# Building a nanobody interface on an archaeal acylphosphatase

## The target and its site

The target is an acylphosphatase from Candidatus Micrarchaeota; the sequence may be one domain of the protein. Acylphosphatases are small enzymes that hydrolyse acyl phosphates.

Target sequence: MVFAIHIQVFGAVQGVFFRANTQAMASKLNLVGWVTNKKDGSVEILAEGSRSSLEKLLEWCYHGPENAHVKELEFAWVEPKNNSKEFSVIR

The binder is a nanobody, numbered sequentially along the chain shown.

Starting binder sequence: EVQLVESGGGLVQTGDSLRLSCAASGSTGTFIRMAWFRQAPGKQRELVARVLLSGITNYADFAKVRFTISRDTAKQTVYLQMSSLRPEDTAVYYCAVVNLAGKYWGQGTQVTVSS

A model of the two together, with the target as the first chain:
Amino acid sequence: MVFAIHIQVFGAVQGVFFRANTQAMASKLNLVGWVTNKKDGSVEILAEGSRSSLEKLLEWCYHGPENAHVKELEFAWVEPKNNSKEFSVIR
Amino acid sequence: EVQLVESGGGLVQTGDSLRLSCAASGSTGTFIRMAWFRQAPGKQRELVARVLLSGITNYADFAKVRFTISRDTAKQTVYLQMSSLRPEDTAVYYCAVVNLAGKYWGQGTQVTVSS
Repeated sequence: MVFAIHIQVFGAVQGVFFRANTQAMASKLNLVGWVTNKKDGSVEILAEGSRSSLEKLLEWCYHGPENAHVKELEFAWVEPKNNSKEFSVIR
Repeated sequence: EVQLVESGGGLVQTGDSLRLSCAASGSTGTFIRMAWFRQAPGKQRELVARVLLSGITNYADFAKVRFTISRDTAKQTVYLQMSSLRPEDTAVYYCAVVNLAGKYWGQGTQVTVSS
């Protein structure tokens, strides 16, 4: 069963390789979707895949890469779009 | 539905220790994160500590030396060991947990530290 999750990560999360590490983690988990930096300083993620893989990605996002300081995380389940074949960093 | 039962708060003196507990029940599933927050009078609610399912912990700066968070996954319980308490630690302490369905908050337990 394919699920989709939208995640927004707040804190000191830009300029610390958050996007690249999200891509690496998501690819390892066989997730598709994207990650991007937002103008407000947050990181936005859309991921699609199995429930168990999405749970692992969400847990990882609470701490992020070594130099990140995650203050808060918001997430919501959304409808899968099924229009991605990989996990991309979007500029 | 998730229900959180907090315990261990109370009135103590400066320098004392307290251990807070929060037991989760109901249709809980797996908790990805369990955490303690606090809110002192006139201040905004702030993170004290969180622990992930993997065992990774994060602490606020004021808590790093004096407080220890831990979880018992089998009992669905999170603990906060507080040592060397100070009057500025006086606050309502809230348990907060996250599963894939959402975020859940306890009702809070009062910790009061007298001089």

The site combines a helix, with target residues Arg51, Glu55, Leu58, Glu59, Tyr62 and His63, and strands, with target residues Val70, Lys71, Leu73, Glu74, Phe75 and Trp77. It is a mixed surface: acidic along the helix, aromatic at Tyr62, Phe75 and Trp77. All structures and binding outcomes here are computed estimates, and only experiments could confirm them.

## The CDR2 turn and the CDR3 tip

Q: In the starting design, binder Leu53 (CDR2) makes a backbone hydrogen bond to target Glu59, and binder Asn58 (CDR2) only grazes target His63. What happens to binding if we go with L53I/N58S?

A: Binding is predicted to get weaker, so the starting design remains the working design. The model gives no reliable placement for this mutant, so there are no new contacts to read. Isoleucine's branching close to the backbone may suit the turn less well, but the two mutations are not separated.

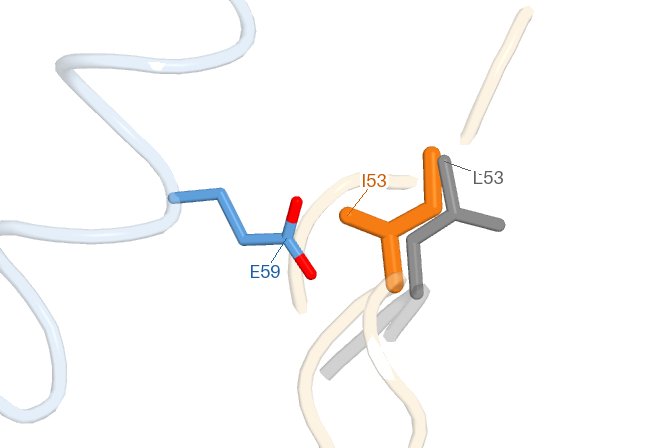
L53I near target Glu59, with the variant laid onto the earlier design's pose; old side chain gray, new one orange, target residues blue. Only one of the repeated predictions is pictured each time, with dashes for its possible hydrogen bonds; the text goes by what most predictions agree on, which may be fewer bonds.

Q: Binder Leu100 (CDR3) packs against target Arg51, Glu55 and Trp77, and its backbone hydrogen-bonds to Trp77. Might the L100I variant be expected to bind the target more poorly?

A: No; predicted binding is about the same, and the working design stays as it is. Ile100 keeps every one of those contacts. Elsewhere, binder Arg33 gains a salt bridge with target Glu72, while binder Ile32 loses its contact with Glu55. The likely reason is that the two side chains are equally greasy and equal in size.

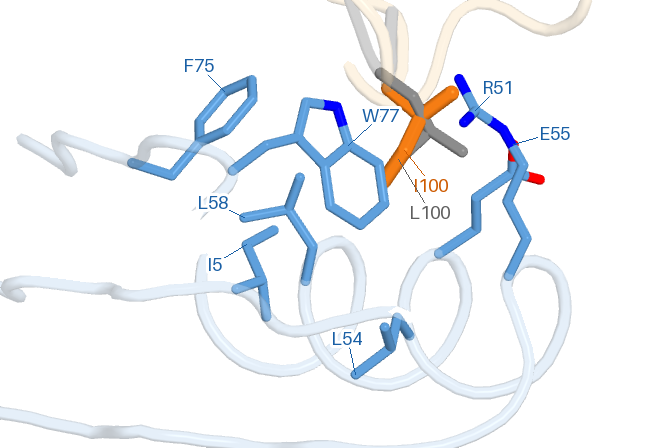
L100I among target residues Arg51, Glu55, Phe75 and Trp77.

Q: Binder Leu53 is back in place, its backbone bonded to target Glu59. Tighter or looser binding after L53G?

A: Tighter, by prediction, and L53G enters the working design. Gly53 keeps the backbone hydrogen bond to Glu59, and binder Ile32 now also touches target Tyr62. Since the backbone makes the contact at 53, the leucine side chain was probably dispensable.

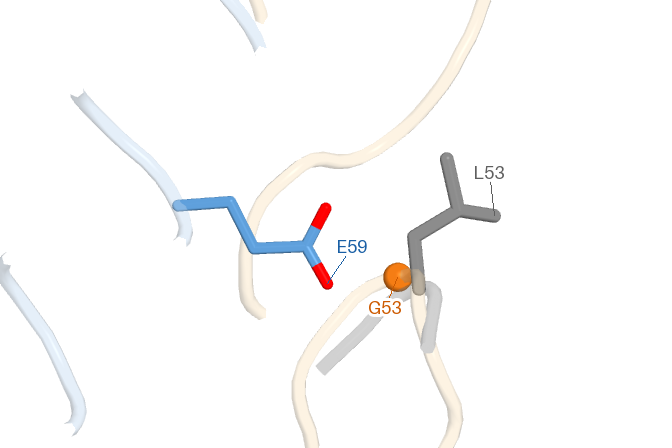
L53G beside target Glu59.

## CDR1 and CDR2 against the helix

Q: Binder Ile32 (CDR1) packs against target Glu55, Leu58, Glu59 and Tyr62; binder Leu52 (CDR2) packs against Glu59 and Tyr62. Evaluate I32S/L52E: better binder, worse binder, or equivalent?

A: Worse binder, by a large predicted margin; the mutant is dropped. No dependable pose emerges. Glu52 would put a negative charge where leucine met Glu59, so repulsion is a reasonable suspicion, though the loss of greasy bulk at 32 could matter as much.

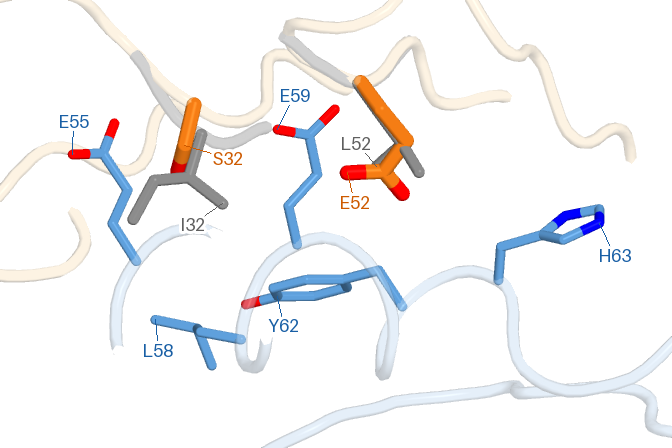
I32S and L52E near target Glu55, Leu58, Glu59 and Tyr62, with the variant laid onto the earlier design's pose.

Q: Binder Gly53 holds target Glu59 through its backbone. Would the binder bind better or worse after G53P?

A: Far worse, according to the prediction, so Gly53 stays. The contact with Glu59 can no longer be placed with confidence. Proline's ring stiffens the backbone, which probably disturbs a turn that works through its backbone.

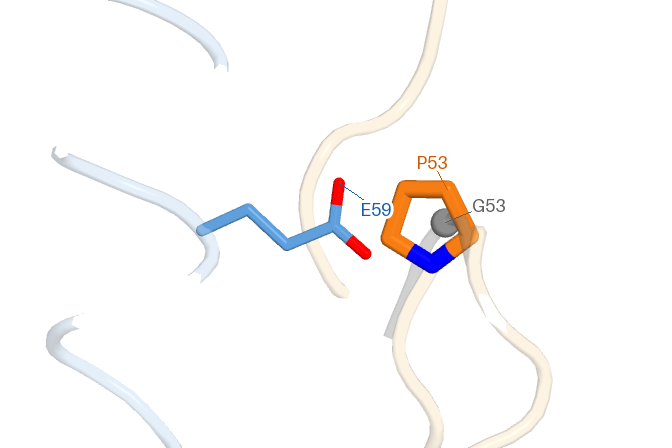
G53P beside target Glu59, with the variant laid onto the earlier design's pose.

Q: Binder Ile32 sits over target Glu55, Leu58, Glu59 and Tyr62. What happens to binding if we go with I32W?

A: It is predicted to become far weaker, and Ile32 is kept. The model cannot settle the mutant on the site. Tryptophan is much larger than isoleucine, and this spot may lack room for it.

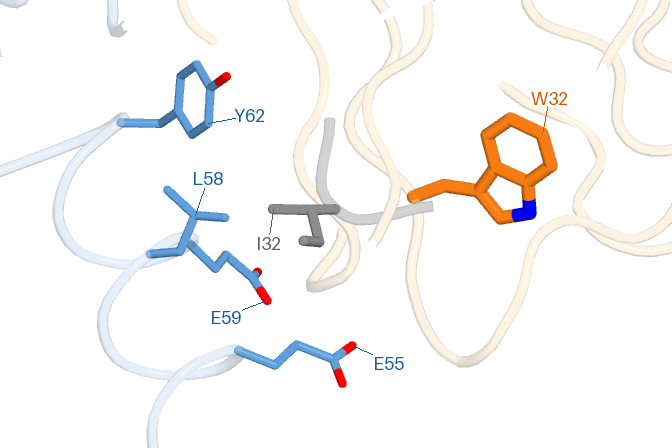
I32W near target Glu55, Leu58, Glu59 and Tyr62, with the variant laid onto the earlier design's pose.

## From CDR3 across to His63

Q: Binder Gly102 (CDR3) makes only slight contact with target Phe75. Might the G102F variant be expected to bind the target more poorly?

A: Yes, much poorer binding is predicted, and the working design is unchanged. A second aromatic ring beside Phe75 sounds attractive, yet no trustworthy pose results. The likely problem is bulk where glycine had no side chain at all.

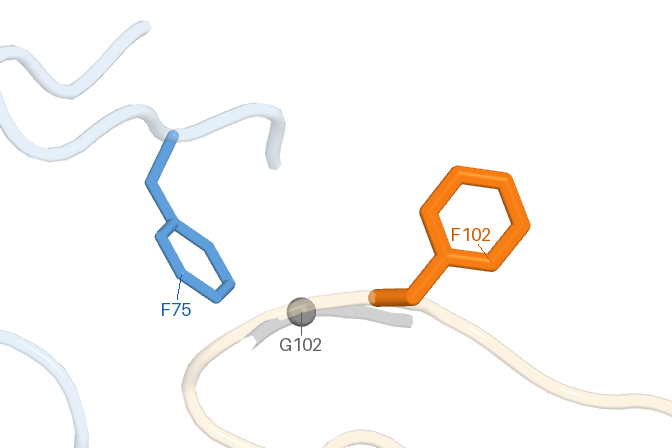
G102F near target Phe75.

Q: Binder Arg33 (CDR1) packs against target Tyr62 and forms a salt bridge with target Glu72. Tighter or looser binding after R33M?

A: Much tighter, by prediction, and R33M joins the working design. Met33 still packs against Tyr62, but the salt bridge is gone. An uncharged, flexible side chain may simply suit the aromatic ring better than a charged one, enough to outweigh the lost ion pair.

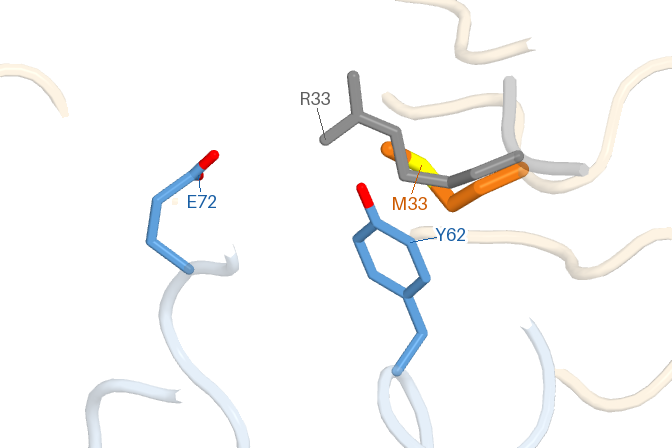
R33M near target Tyr62 and Glu72.

Q: In the current design, binder Asn58 hydrogen-bonds to target His63, and binder Leu100 packs against target Arg51, Glu55 and Trp77 with a backbone hydrogen bond to Trp77. Evaluate N58D/L100S: better binder, worse binder, or equivalent?

A: Better binder, by prediction; both mutations are carried forward. Asp58 keeps the hydrogen bond to His63 and also packs against it. Ser100 retains its contact with Glu55 and the backbone bond to Trp77, but gives up packing on Arg51 and Trp77. An acid beside histidine is a plausible source of the gain, though the pair cannot be credited separately.

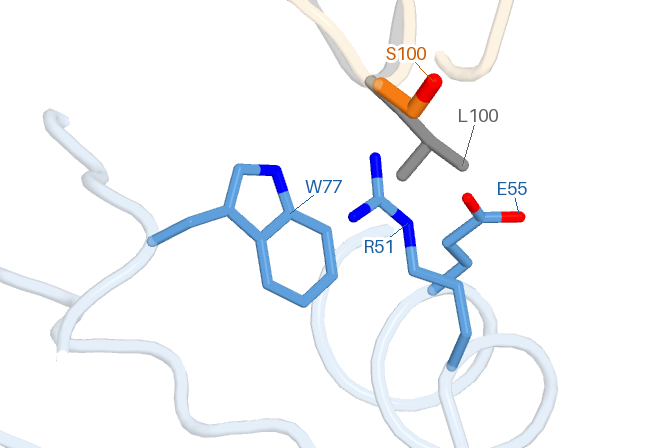
L100S near target Arg51, Glu55 and Trp77.

Q: Binder Asp58 now bonds to and packs against target His63, while binder Ser100 touches target Glu55 and bonds to Trp77 through its backbone. Would the binder bind better or worse after D58I/S100N?

A: Worse, by prediction, so Asp58 and Ser100 stay. Asn100 actually gains hydrogen bonds, to Glu55 and, through its backbone, to Arg51; binder Arg50 also reaches the backbone of target Lys71. Against that, Ile58 only packs on His63, binder Ile56 lets go of His63, and binder Val98 lets go of Tyr62. Losing the polar partner for His63 may contribute, but the mutations are not separated.

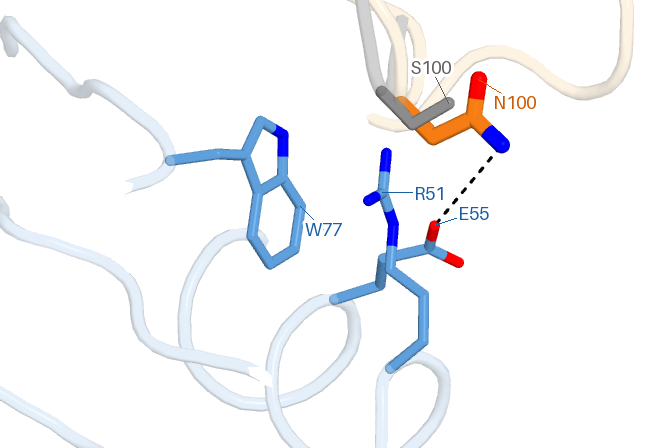
S100N near target Arg51, Glu55 and Trp77.

## Around Tyr62 and the neighbouring strands

Q: Binder Ile32 packs against target Glu55, Leu58 and Glu59, and binder Met33 against target Tyr62. What happens to binding if we go with I32Y/M33W?

A: Predicted binding becomes far weaker, and the mutant is set aside. It has no pose worth reading. Two larger aromatic side chains side by side may overfill this part of CDR1, but this pair alone does not show which one does the harm.

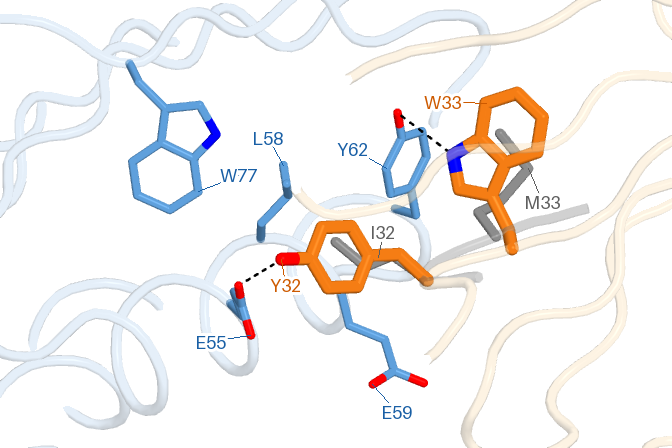
I32Y and M33W near target Glu55, Leu58, Glu59, Tyr62 and Trp77.

Q: Binder Arg50 (CDR2) packs against target Tyr62 and Val70, and its side chain hydrogen-bonds to the backbone of both. Might the R50E variant be expected to bind the target more poorly?

A: Yes, far poorer binding is predicted, and Arg50 is retained. Its contacts have no confident replacement. Glutamate is shorter and carries the opposite charge, so it probably cannot take over arginine's role.

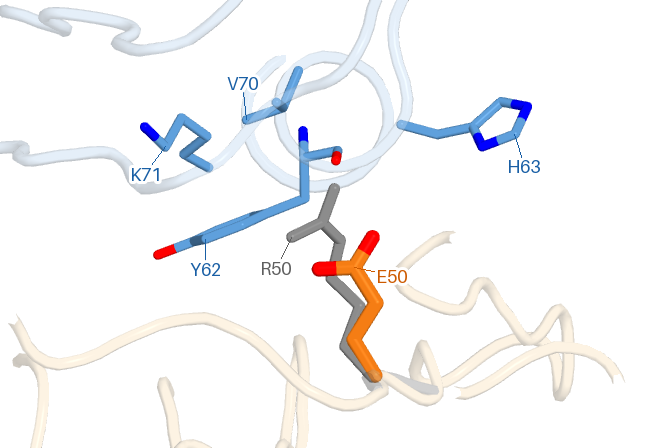
R50E near target Tyr62, His63, Val70 and Lys71, with the variant laid onto the earlier design's pose.

Q: Binder Val98 (CDR3) packs against target Tyr62 and Phe75. Tighter or looser binding after V98D?

A: Looser, by prediction; Val98 stays. Asp98 gains a hydrogen bond to Tyr62 but no longer touches Phe75. Binder Thr30 and Ser100 each pick up a hydrogen bond to target Glu55, while Ile32 loses its contact there. The added polar contacts apparently do not repay a charge placed in a greasy, aromatic spot.

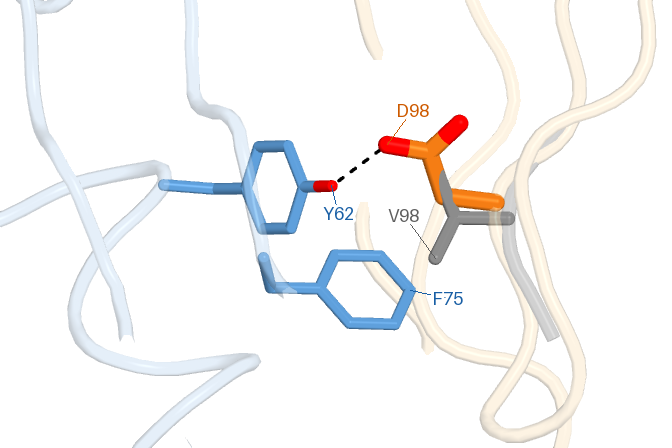
V98D near target Tyr62 and Phe75.

Q: Binder Arg50 still holds the backbone of target Tyr62 and Val70, and binder Val98 still packs on Tyr62 and Phe75. Evaluate R50H/V98I: better binder, worse binder, or equivalent?

A: Worse binder, by a wide predicted margin, and neither mutation is kept. The modelled placement is too uncertain to interpret. Histidine is shorter than arginine and may not reach as far, but the part played by Ile98 is unknown.

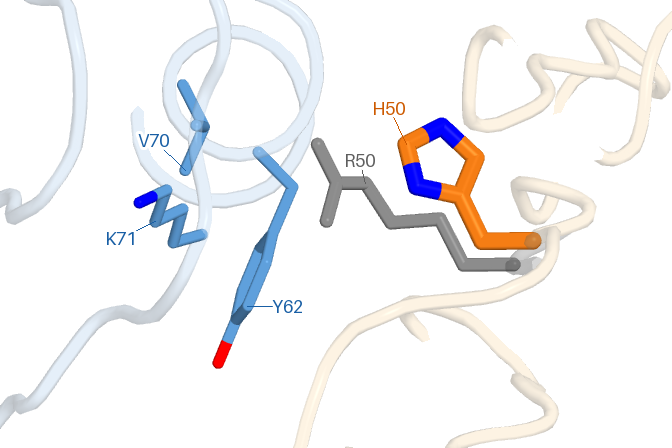
R50H near target Tyr62, Val70 and Lys71.

Q: Binder Ile32 packs against target Glu55, Leu58 and Glu59. With Met33 left alone this time, would the binder bind better or worse after I32Y?

A: Far worse, by prediction, so Ile32 remains. Tyr32 gains a hydrogen bond to Glu55 and still packs on Glu55 and Leu58, but loses Glu59. Binder Lys103 (CDR3) also loses its hydrogen bond to the backbone of target Leu73. Tyrosine's extra size is a possible cause; these contacts alone hardly explain so large a drop.

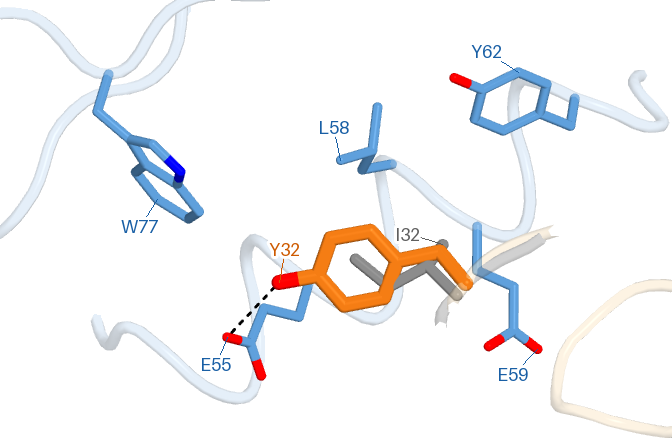
I32Y near target Glu55, Leu58, Glu59, Tyr62 and Trp77.

Q: Binder Arg50 bonds to the backbone of target Tyr62 and Val70, and binder Val98 packs on Tyr62 and Phe75. What happens to binding if we go with R50L/V98A?

A: It is predicted to weaken greatly, and the working design stands. Leu50 scarcely meets Tyr62, Ala98 keeps only Phe75, and binder Asp58 loses its hydrogen bond to His63. Leucine cannot form arginine's side-chain hydrogen bonds, a likely part of the loss, and the smaller alanine may add to it.

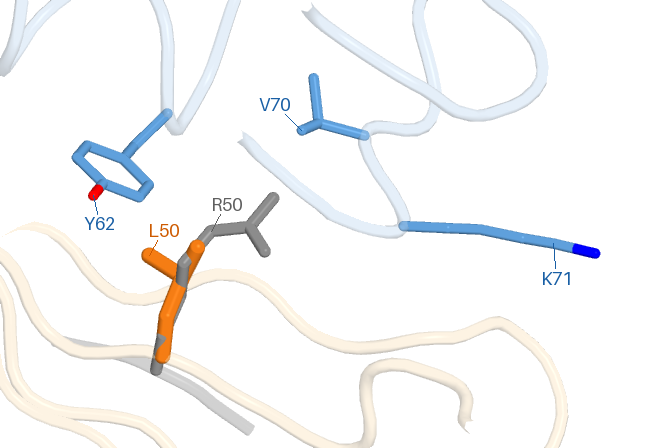
R50L near target Tyr62, Val70 and Lys71.

Q: Binder Arg50 has the same contacts as before, and binder Ser100 touches target Glu55 and bonds to Trp77 through its backbone. Might the R50K/S100K variant be expected to bind the target more poorly?

A: Yes, much poorer binding is predicted, and both mutations are rejected. Lys50 keeps the hydrogen bonds to the backbone of Tyr62 and Val70 but loses the packing. Lys100 still packs on Glu55, and its backbone bonds to Arg51 and Trp77. Asp58 loses His63 altogether, and Ile32 loses Leu58. A second positive charge near Arg51 may hurt, but the contacts do not settle which mutation matters more.

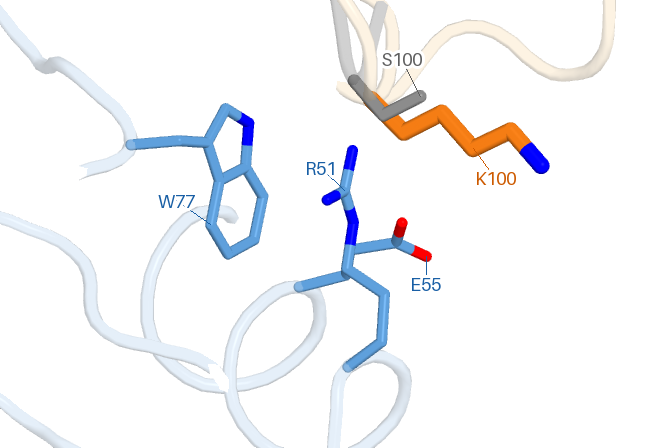
S100K near target Arg51, Glu55 and Trp77.

## What this target wants from a binder

The best design overall carries R33M, L53G, N58D and L100S, and is predicted to bind far better than the starting design.

Final binder sequence: EVQLVESGGGLVQTGDSLRLSCAASGSTGTFIMMAWFRQAPGKQRELVARVLGSGITDYADFAKVRFTISRDTAKQTVYLQMSSLRPEDTAVYYCAVVNSAGKYWGQGTQVTVSS

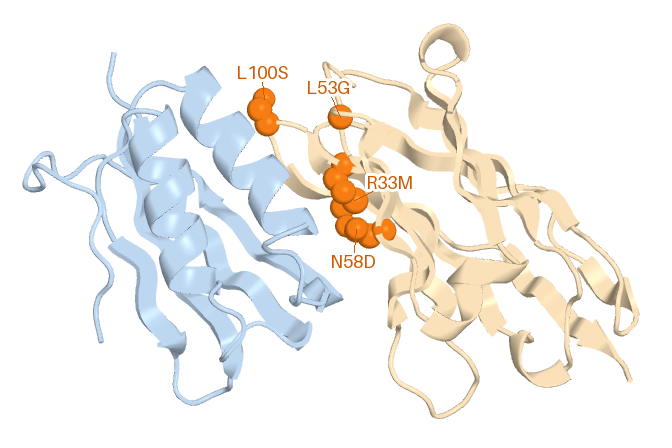
The whole final complex, target pale blue and binder pale orange, with the side chains that differ from the start as orange spheres.

The predictions favor a compact, greasy side chain at binder position 32, over target Glu55, Leu58 and Glu59: isoleucine outperforms tryptophan and tyrosine, each tested alone. At 33, uncharged methionine is preferred to arginine against Tyr62.

Position 50 wants arginine, which both packs on Tyr62 and Val70 and hydrogen-bonds to their backbone. Glutamate fails there alone; histidine, leucine and lysine fail only in pairs, so their individual costs are less certain. Position 98 favors valine between Tyr62 and Phe75. Aspartate is worse there, while isoleucine and alanine were never tested apart from changes at 50.

At 53, glycine is best: its backbone holds Glu59, and proline is to be avoided. Gly102 should also stay small, since phenylalanine is predicted to be very costly. Aspartate at 58, facing His63, and serine at 100, near Glu55 and Trp77, arrive together, so their shares of the gain remain open.

Broadly, the predictions favor small or greasy residues that fit closely, one well-anchored arginine, and an acid kept for His63. They disfavor added bulk at 32 and 102, and a negative charge at 50 or 98. New hydrogen bonds are no guarantee: several mutants gain them and are still predicted to bind worse.